Redesigning a nanobody against a DUF370 protein

The target was a DUF370 domain-containing protein from Bacillota: MYLHLGENVVINSKRIVAIIDLETSTVSKKTRDFLKNAQKGSIVVNVSDELPKSAVICERNGEKEVYISQISTATLQKRAEKI

The starting nanobody, numbered sequentially along its chain, was: QVQLQESGGGLVQAGGSLRLSCTASGRTISNLNMGWFRQAPGKEREFVATVYPLLGDTDYADSVKGRFTISRDNAKNTVYLQMNSLKPEDTAVYYCAARRPSPNTPPEEYDYWGQGTQVTVSS

Folding the sequences together gives this model.
């Protein structure tokens, strides 16, 4: 099954590890450190140029990717529930 | 494409302060790593500071920690470098730079650069 993250970006919903709400400041230190390092490195995929609202952490073949989407986590969760 | 324009450079006495601005046009900076670099005459360009798009995270060179503060204002499409307690060794041309994080882009390799603004700190 696939989840639409905005624009022309779809991902396999079975590979989703976590969906992080970027509109709040209440994330764990581990999650904050992970996102900081992802932004330094090359595992970030920006879905659009608009203000980030969600980060979708995926795992493929043992490697992680982080999708930064302008779509809120509430909307993404509704989309995933319809699958 | 993004165009970057620095401003706010000048001559200042040691111990003084300056605030640099970098205004972007052509696209929003809301999902870009924004950074400041500097190059003194006869030296290689060196990293100064980066502000990341997520969660407001920042990194600084050891030589400027505690004295310089990078920040961003996405509504104004602008990045700032507040430079306090300036020293003569801070004298350089300061460059604003931007990087879009991507699986195909090497880490810390910035894609877009401003033309630079001169900062001169007199002793």
């Amino acid at each position: 099954m696939y989840l639409h993250l905005g624009e022309n970006v779809v991902i396999n919903s079975k590979r989703i590890v976590a969906i992080i709400d970027l509109e709040t400041s209440t994330v764990s230190k581990k999650t904050r450190d992970f996102l900081k390092n992802a932004q330094k490195g090359s595992i970030v995929v920006n879905v659009s140029d608009e203000l980030p609202k969600s980060a979708v952490i995926c795992e493929r073949n043992g490697e992680k990717e982080v999708y930064i989407s302008q779509i809120s986590t509430a909307t993404l969760q509704k989309r995933a529930e319809k699958i | 494409q993004v165009q970057l324009q620095e401003s706010g450079g000048g001559l200042v006495q040691a111990g003084g302060s300056l605030r640099l601005s970098c205004t972007a046009s052509g696209r929003t900076i809301s999902n870009l790593n924004m950074g400041w670099f500097r190059q003194a005459p006869g030296k290689e360009r060196e990293f100064v500071a980066t502000v990341y798009p997520l969660l407001g995270d920042t990194d600084y060179a050891d030589s400027v920690k505690g004295r310089f503060t990078i920040s961003r204002d996405n509504a104004k499409n602008t990045v700032y470098l507040q430079m306090n307690s300036l020293k003569p060794e801070d004298t350089a041309v300061y460059y604003c730079a931007a990087r879009r994080p991507s699986p195909n882009t090497p880490p810390e390799e910035y894609d877009y650069w401003g033309q630079g603004t001169q900062v001169t700190v007199s002793s």

All structures and effects on binding described here were computed, not measured.

The first round made three nanobody replacements: Pro53→Tyr and Leu55→Ser in CDR2, and Pro103→Val in CDR3. The original residues lay against target Gln39, Arg32 and Val45, respectively. Predicted affinity was lower, and with no dependable pose, no single cause stood out.

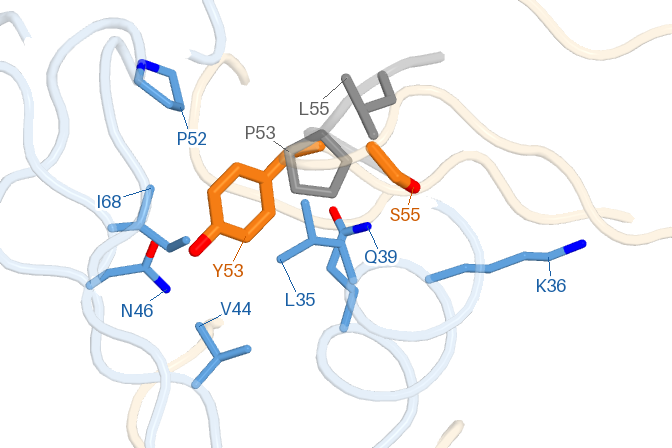
Leu55→Ser and Pro53→Tyr laid onto the earlier pose near Leu35 and Gln39, with old side chains gray, new ones orange and target residues blue. Only one of the repeated predictions is pictured each time, with dashes for its possible hydrogen bonds; a bond that most other predictions lack is treated as absent in the text.

Round two combined Asn33→Ile in CDR1 with Tyr52→Glu and Leu55→Asp in CDR2. Asn33 had hydrogen-bonded to the target's Gln39 backbone, while Tyr52 and Leu55 rested on its Arg32–Lys40 helix. The modelled interface deteriorated sharply, leaving the pose uncertain. Acids may have been poor substitutes for that packing, despite the helix's positive charge.

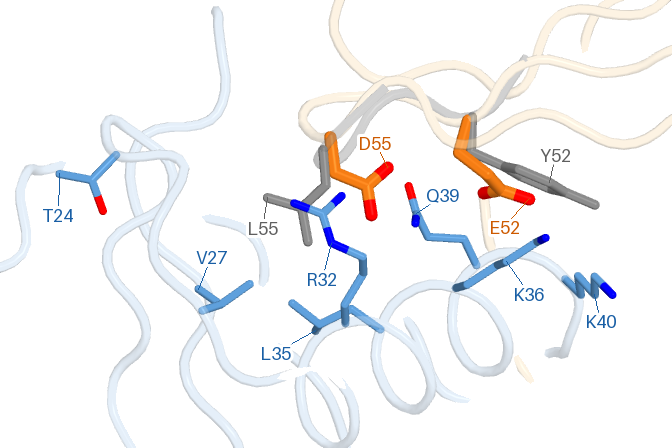
Leu55→Asp and Tyr52→Glu laid onto the earlier pose near target Arg32, Lys36 and Lys40.

Round three tried Leu55→Tyr alone, where leucine had touched only target Arg32. The modelled interface improved, making this variant the incumbent. Tyrosine kept the packing and backbone hydrogen bond with Arg32 and also reached target Leu22, Val27 and Leu35. Its ring probably covered a hydrophobic patch that leucine had left exposed.

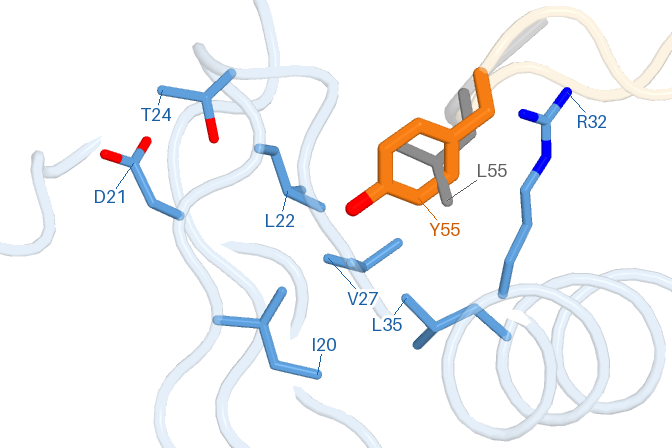
Leu55→Tyr with target Leu22, Val27, Arg32 and Leu35.

Next came Pro103→Phe, replacing a proline that sat on the target strand at Val44 and Val45. This was expected to hurt binding. The ring met target Ile43, Val45 and Glu65, but nanobody Arg99 lost its hydrogen bonds to the target's Gln39–Gly41 backbone. Accommodating the ring may have displaced CDR3.

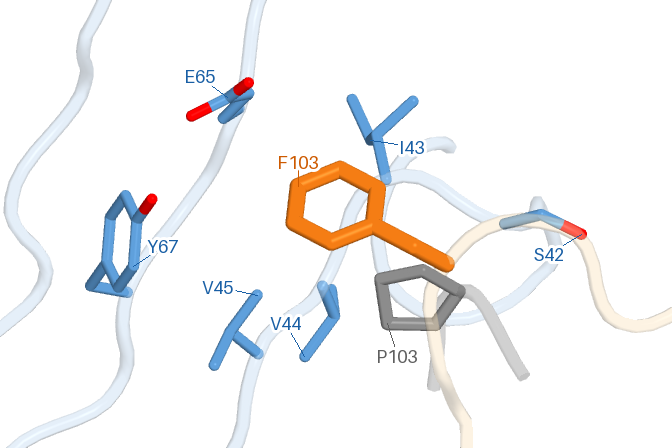
Pro103→Phe with target Ile43, Val45 and Glu65.

Round five introduced Asn33→Leu, Asp57→Glu and Thr58→Ile. Besides Asn33's bond to target Gln39, these involved two CDR2 contacts: Asp57's salt bridge with target Arg32 and Thr58's backbone bond to target Lys36. Predicted affinity was much lower, with no reliable pose. Leucine's side chain cannot hydrogen-bond, which may have contributed.

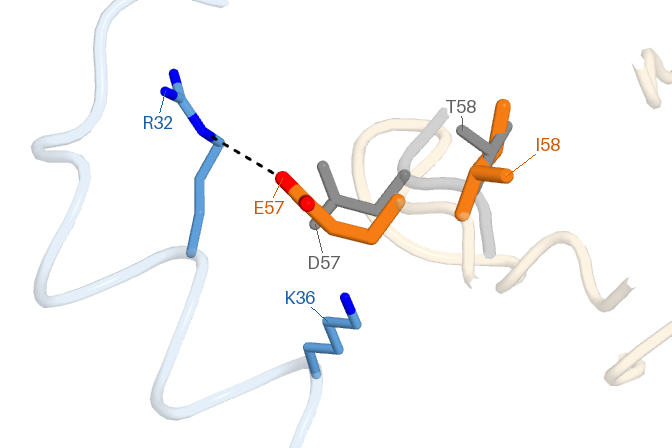
Asp57→Glu and Thr58→Ile with target Arg32 and Lys36.

In round six the replacements were Ser30→Phe, Asn33→Tyr and Arg99→Gln. Ser30, in CDR1, had touched target Leu51, while Asn33 and Arg99 bonded to the backbone where the target's helix ends. The set was expected to hurt badly, and the model settled on no convincing pose. Disturbing both polar anchors was one plausible cause.

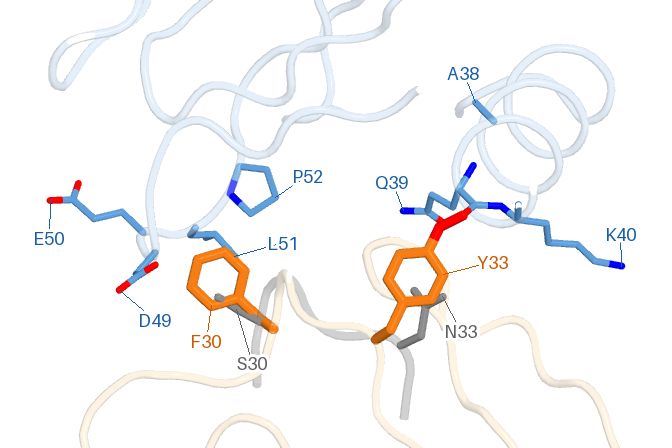
Ser30→Phe and Asn33→Tyr with target Gln39, Lys40 and Leu51.

Round seven tested Pro106→Tyr, at a CDR3 position that only grazed target Ser42. Predicted affinity fell steeply and the pose became uncertain. So faint a contact did not explain this; proline's rigid ring may have been shaping the loop.

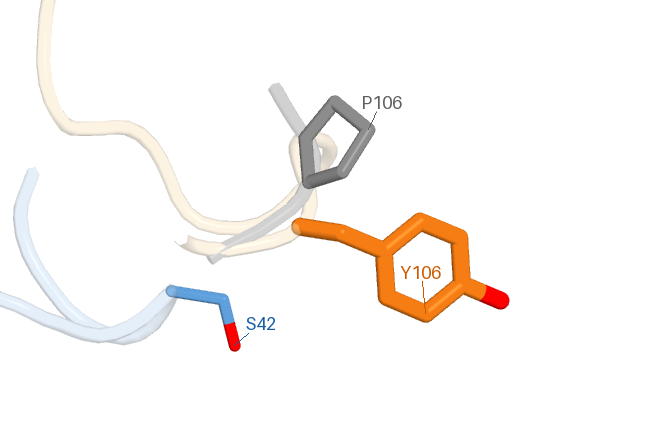
Pro106→Tyr beside target Ser42.

Round eight joined Asn31→Ile and Leu54→Ile with Pro103→Phe. In CDR1, Asn31 had touched target Asn46 and hydrogen-bonded to Ser48 and Asp49. In CDR2, Leu54 lay among target Leu22, Leu35, Gln39 and Pro52, while Pro103 still covered target Val44 and Val45. Predicted affinity was higher, and all three entered the incumbent.

Ile31 traded hydrogen bonds for packing on target Asn46, Asp49 and Pro52, and Ile54 reached target Ile68. Phe103 and its neighbour Asn104 paired backbone to backbone with target Val44 and Ser42. Since Phe103 alone had been expected to hurt, its effect apparently depended on its companions, or their benefit outweighed its cost.

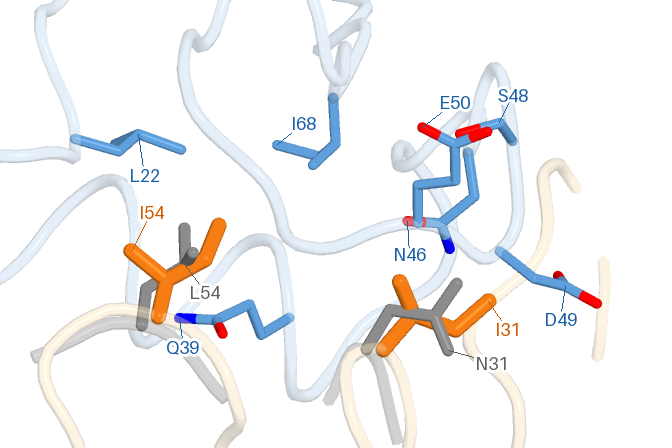
Leu54→Ile and Asn31→Ile with target Gln39, Asn46, Asp49 and Ile68.

Round nine made only Pro53→Val, where proline had rested on target Gln39. The modelled interface deteriorated greatly. Valine gained a backbone bond to Gln39 and touched target Pro52, but nanobody Ile31 left target Asn46 and Pro52, and nanobody Arg99 lost its bond to Gln39. A local gain seemed to have unsettled the neighbouring loops.

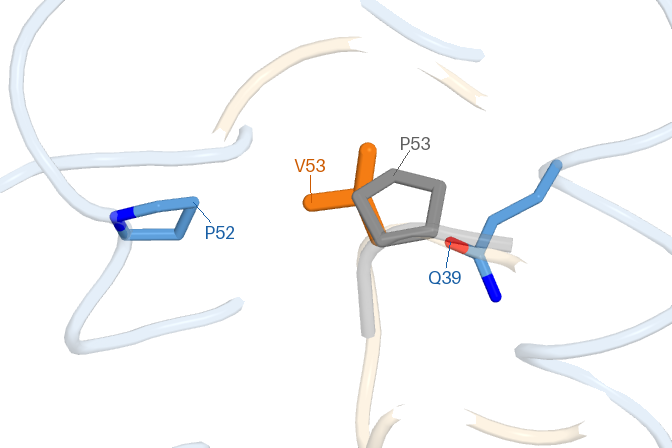
Pro53→Val with target Gln39 and Pro52.

Round ten altered CDR1 with Arg27→Val, Ser30→Gly and Ile31→Gln. Arg27 had formed a salt bridge with target Asp49, and the other two lay against the surrounding target surface, including Leu51 and Pro52. Predicted affinity was far lower. Val27 and Gly30 made no lasting contact, and Gln31's bonds to the target's Ser48 and Glu50 backbone apparently could not offset the lost charge pair and packing.

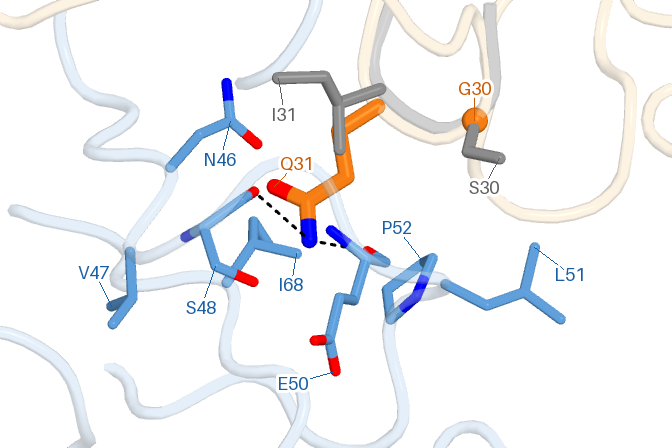
Ile31→Gln and Ser30→Gly with target Asn46, Ser48, Glu50 and Leu51.

Tyr55→Phe, Asp59→Asn and Asn104→Ser made up round eleven. Tyr55 had covered target Leu22, Val27 and Arg32; Asp59, also in CDR2, formed salt bridges with target Lys36 and Lys40; and Asn104 paired with target Ser42. These conservative-looking replacements were expected to hurt severely, and gave no trustworthy pose. Neutralizing Asp59 was a suspect, though it was never tested alone.

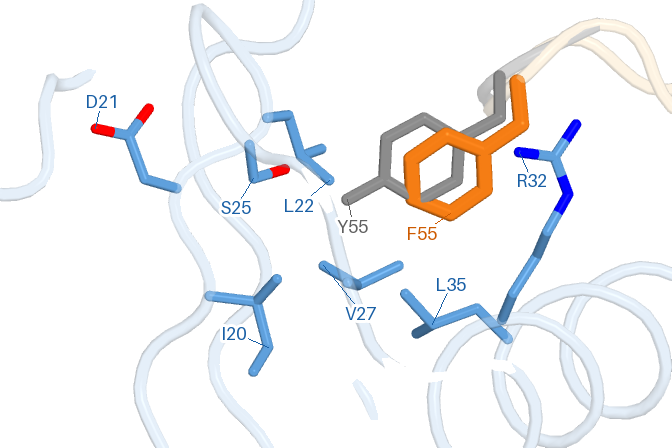
Tyr55→Phe with target Leu22, Val27 and Arg32.

Round twelve brought Asn33→Asp, Tyr55→Glu and Thr58→Met, at residues contacting target Gln39, the Leu22 patch and Lys36, respectively. The modelled interface deteriorated heavily, with no clear pose. Possibly Asp33 could not donate asparagine's hydrogen bond, or Glu55 was too polar for the patch.

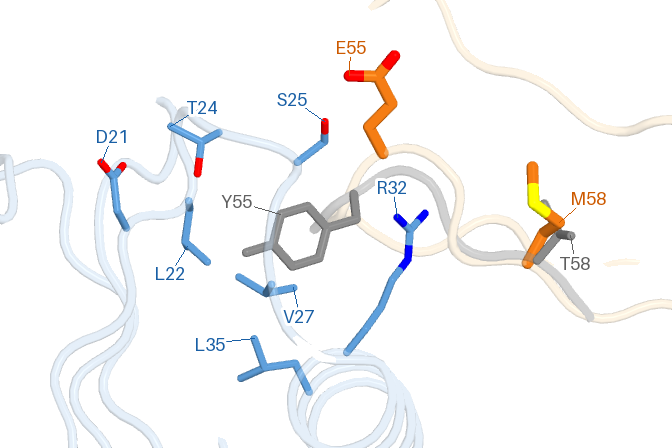
Tyr55→Glu and Thr58→Met laid onto the earlier pose near target Leu22, Val27 and Arg32.

Round thirteen combined Ser30→Gly, Pro53→Val and Pro101→Leu. Ser30 had touched target Leu51 and Pro53 target Gln39, while CDR3's Pro101 lay on target Val44 and bonded to Asn46. The modelled interface improved, and the trio was carried forward.

Leu101 packed on target Gln39 and Val44, and it and nanobody Ser102 paired with the target backbone at Asn46 and Val44. Val53 bonded to Gln39, Gly30 only brushed the target, and nanobody Arg100 lost its salt bridge with target Asp49. Removing Pro101 freed a backbone NH and may have favored strand pairing. No replacement could be credited separately, however, and Val53 alone had been expected to hurt badly.

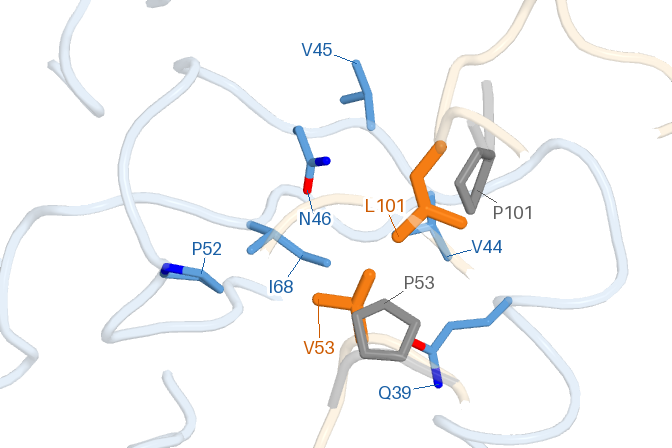
Pro101→Leu and Pro53→Val with target Gln39, Val44 and Asn46.

Round fourteen isolated Tyr55→Asp, removing the ring from target Leu22, Val27 and Arg32. Predicted affinity dropped sharply, and no pose was dependable. A short, charged side chain probably suited this largely hydrophobic spot poorly, even with an arginine nearby.

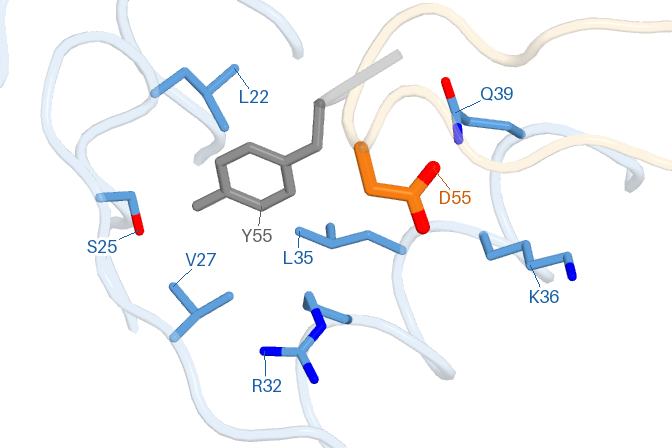
Tyr55→Asp with target Leu22, Val27 and Arg32.

Round fifteen applied Tyr52→Phe, Val53→Ile and Asp57→Asn. Tyr52 had lain across target Lys36, Gln39 and Lys40, Val53 bonded to Gln39, and Asp57 paired with target Arg32. Together they were expected to hurt greatly. The pose was unresolved, but losing Asp57's charge could have mattered.

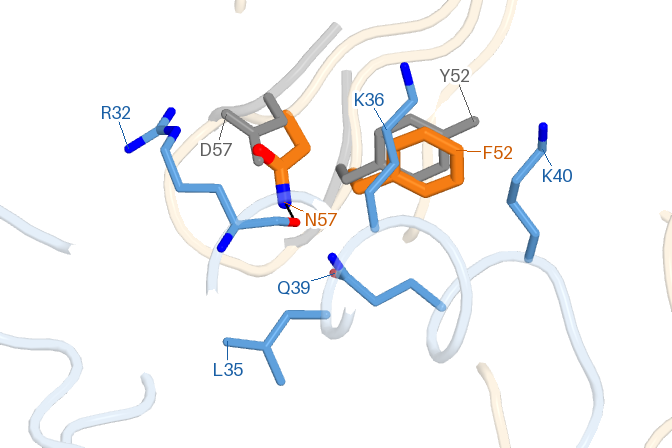
Tyr52→Phe and Asp57→Asn with target Arg32, Lys36 and Lys40.

Round sixteen tried Tyr52→Asn, Asp57→Gly and Phe103→Tyr. The first two positions held the same helix contacts, while Phe103 spanned target Ile43, Val44, Val45, Glu65 and Tyr67. Predicted affinity was much lower, again without a reliable pose. Stripping both a ring and a charge from the helix-facing surface might have sufficed, so Tyr103's effect remained unknown.

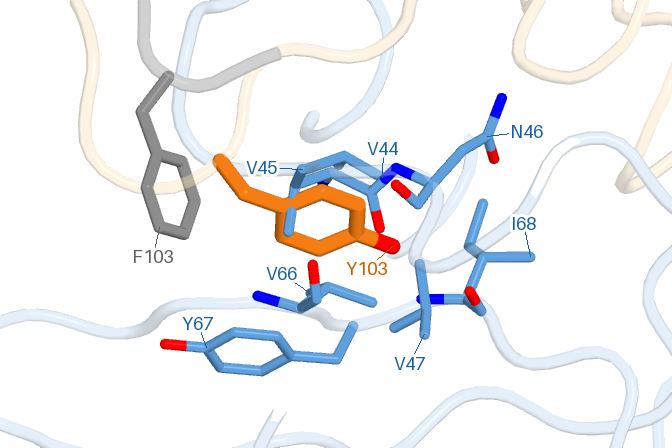
Phe103→Tyr laid onto the earlier pose near target Val44, Val45 and Tyr67.

The incumbent from round thirteen was the best design overall, with a confidently modelled interface and far higher predicted affinity than the start. It carried Ser30→Gly, Asn31→Ile, Pro53→Val, Leu54→Ile, Leu55→Tyr, Pro101→Leu and Pro103→Phe: QVQLQESGGGLVQAGGSLRLSCTASGRTIGILNMGWFRQAPGKEREFVATVYVIYGDTDYADSVKGRFTISRDNAKNTVYLQMNSLKPEDTAVYYCAARRLSFNTPPEEYDYWGQGTQVTVSS

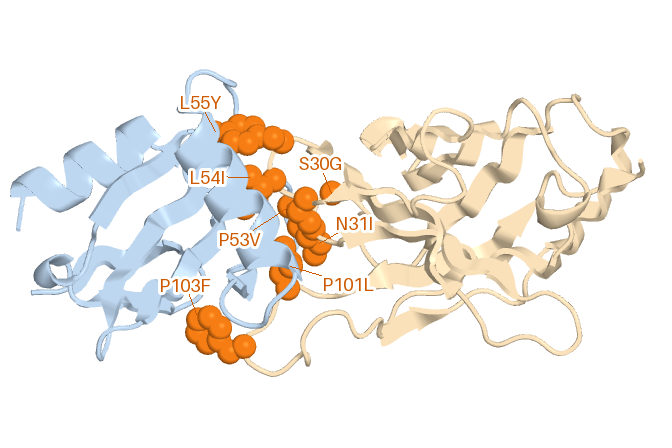
The whole final complex, with the target pale blue, the nanobody pale orange and side chains differing from the start as orange spheres.

For this target, the predictions favored hydrophobic packing framed by polar anchors. The clearest preference was tyrosine at nanobody position 55, covering target Leu22, Val27 and Arg32. Aliphatic residues at 31, 53, 54 and 101 and phenylalanine at 103 were favored in combinations, with CDR3 pairing along the target's Val44–Asn46 strand.

The favored designs also kept Tyr52, Asp57 and Asp59 against the target's basic helix, Asn33 and Arg99 bonded to the backbone at its end, and Arg27 paired with target Asp49, although these were only ever replaced in groups. The predictions argued against an acid at 55, against tyrosine in place of Pro106, and against judging a replacement solely by its effect alone.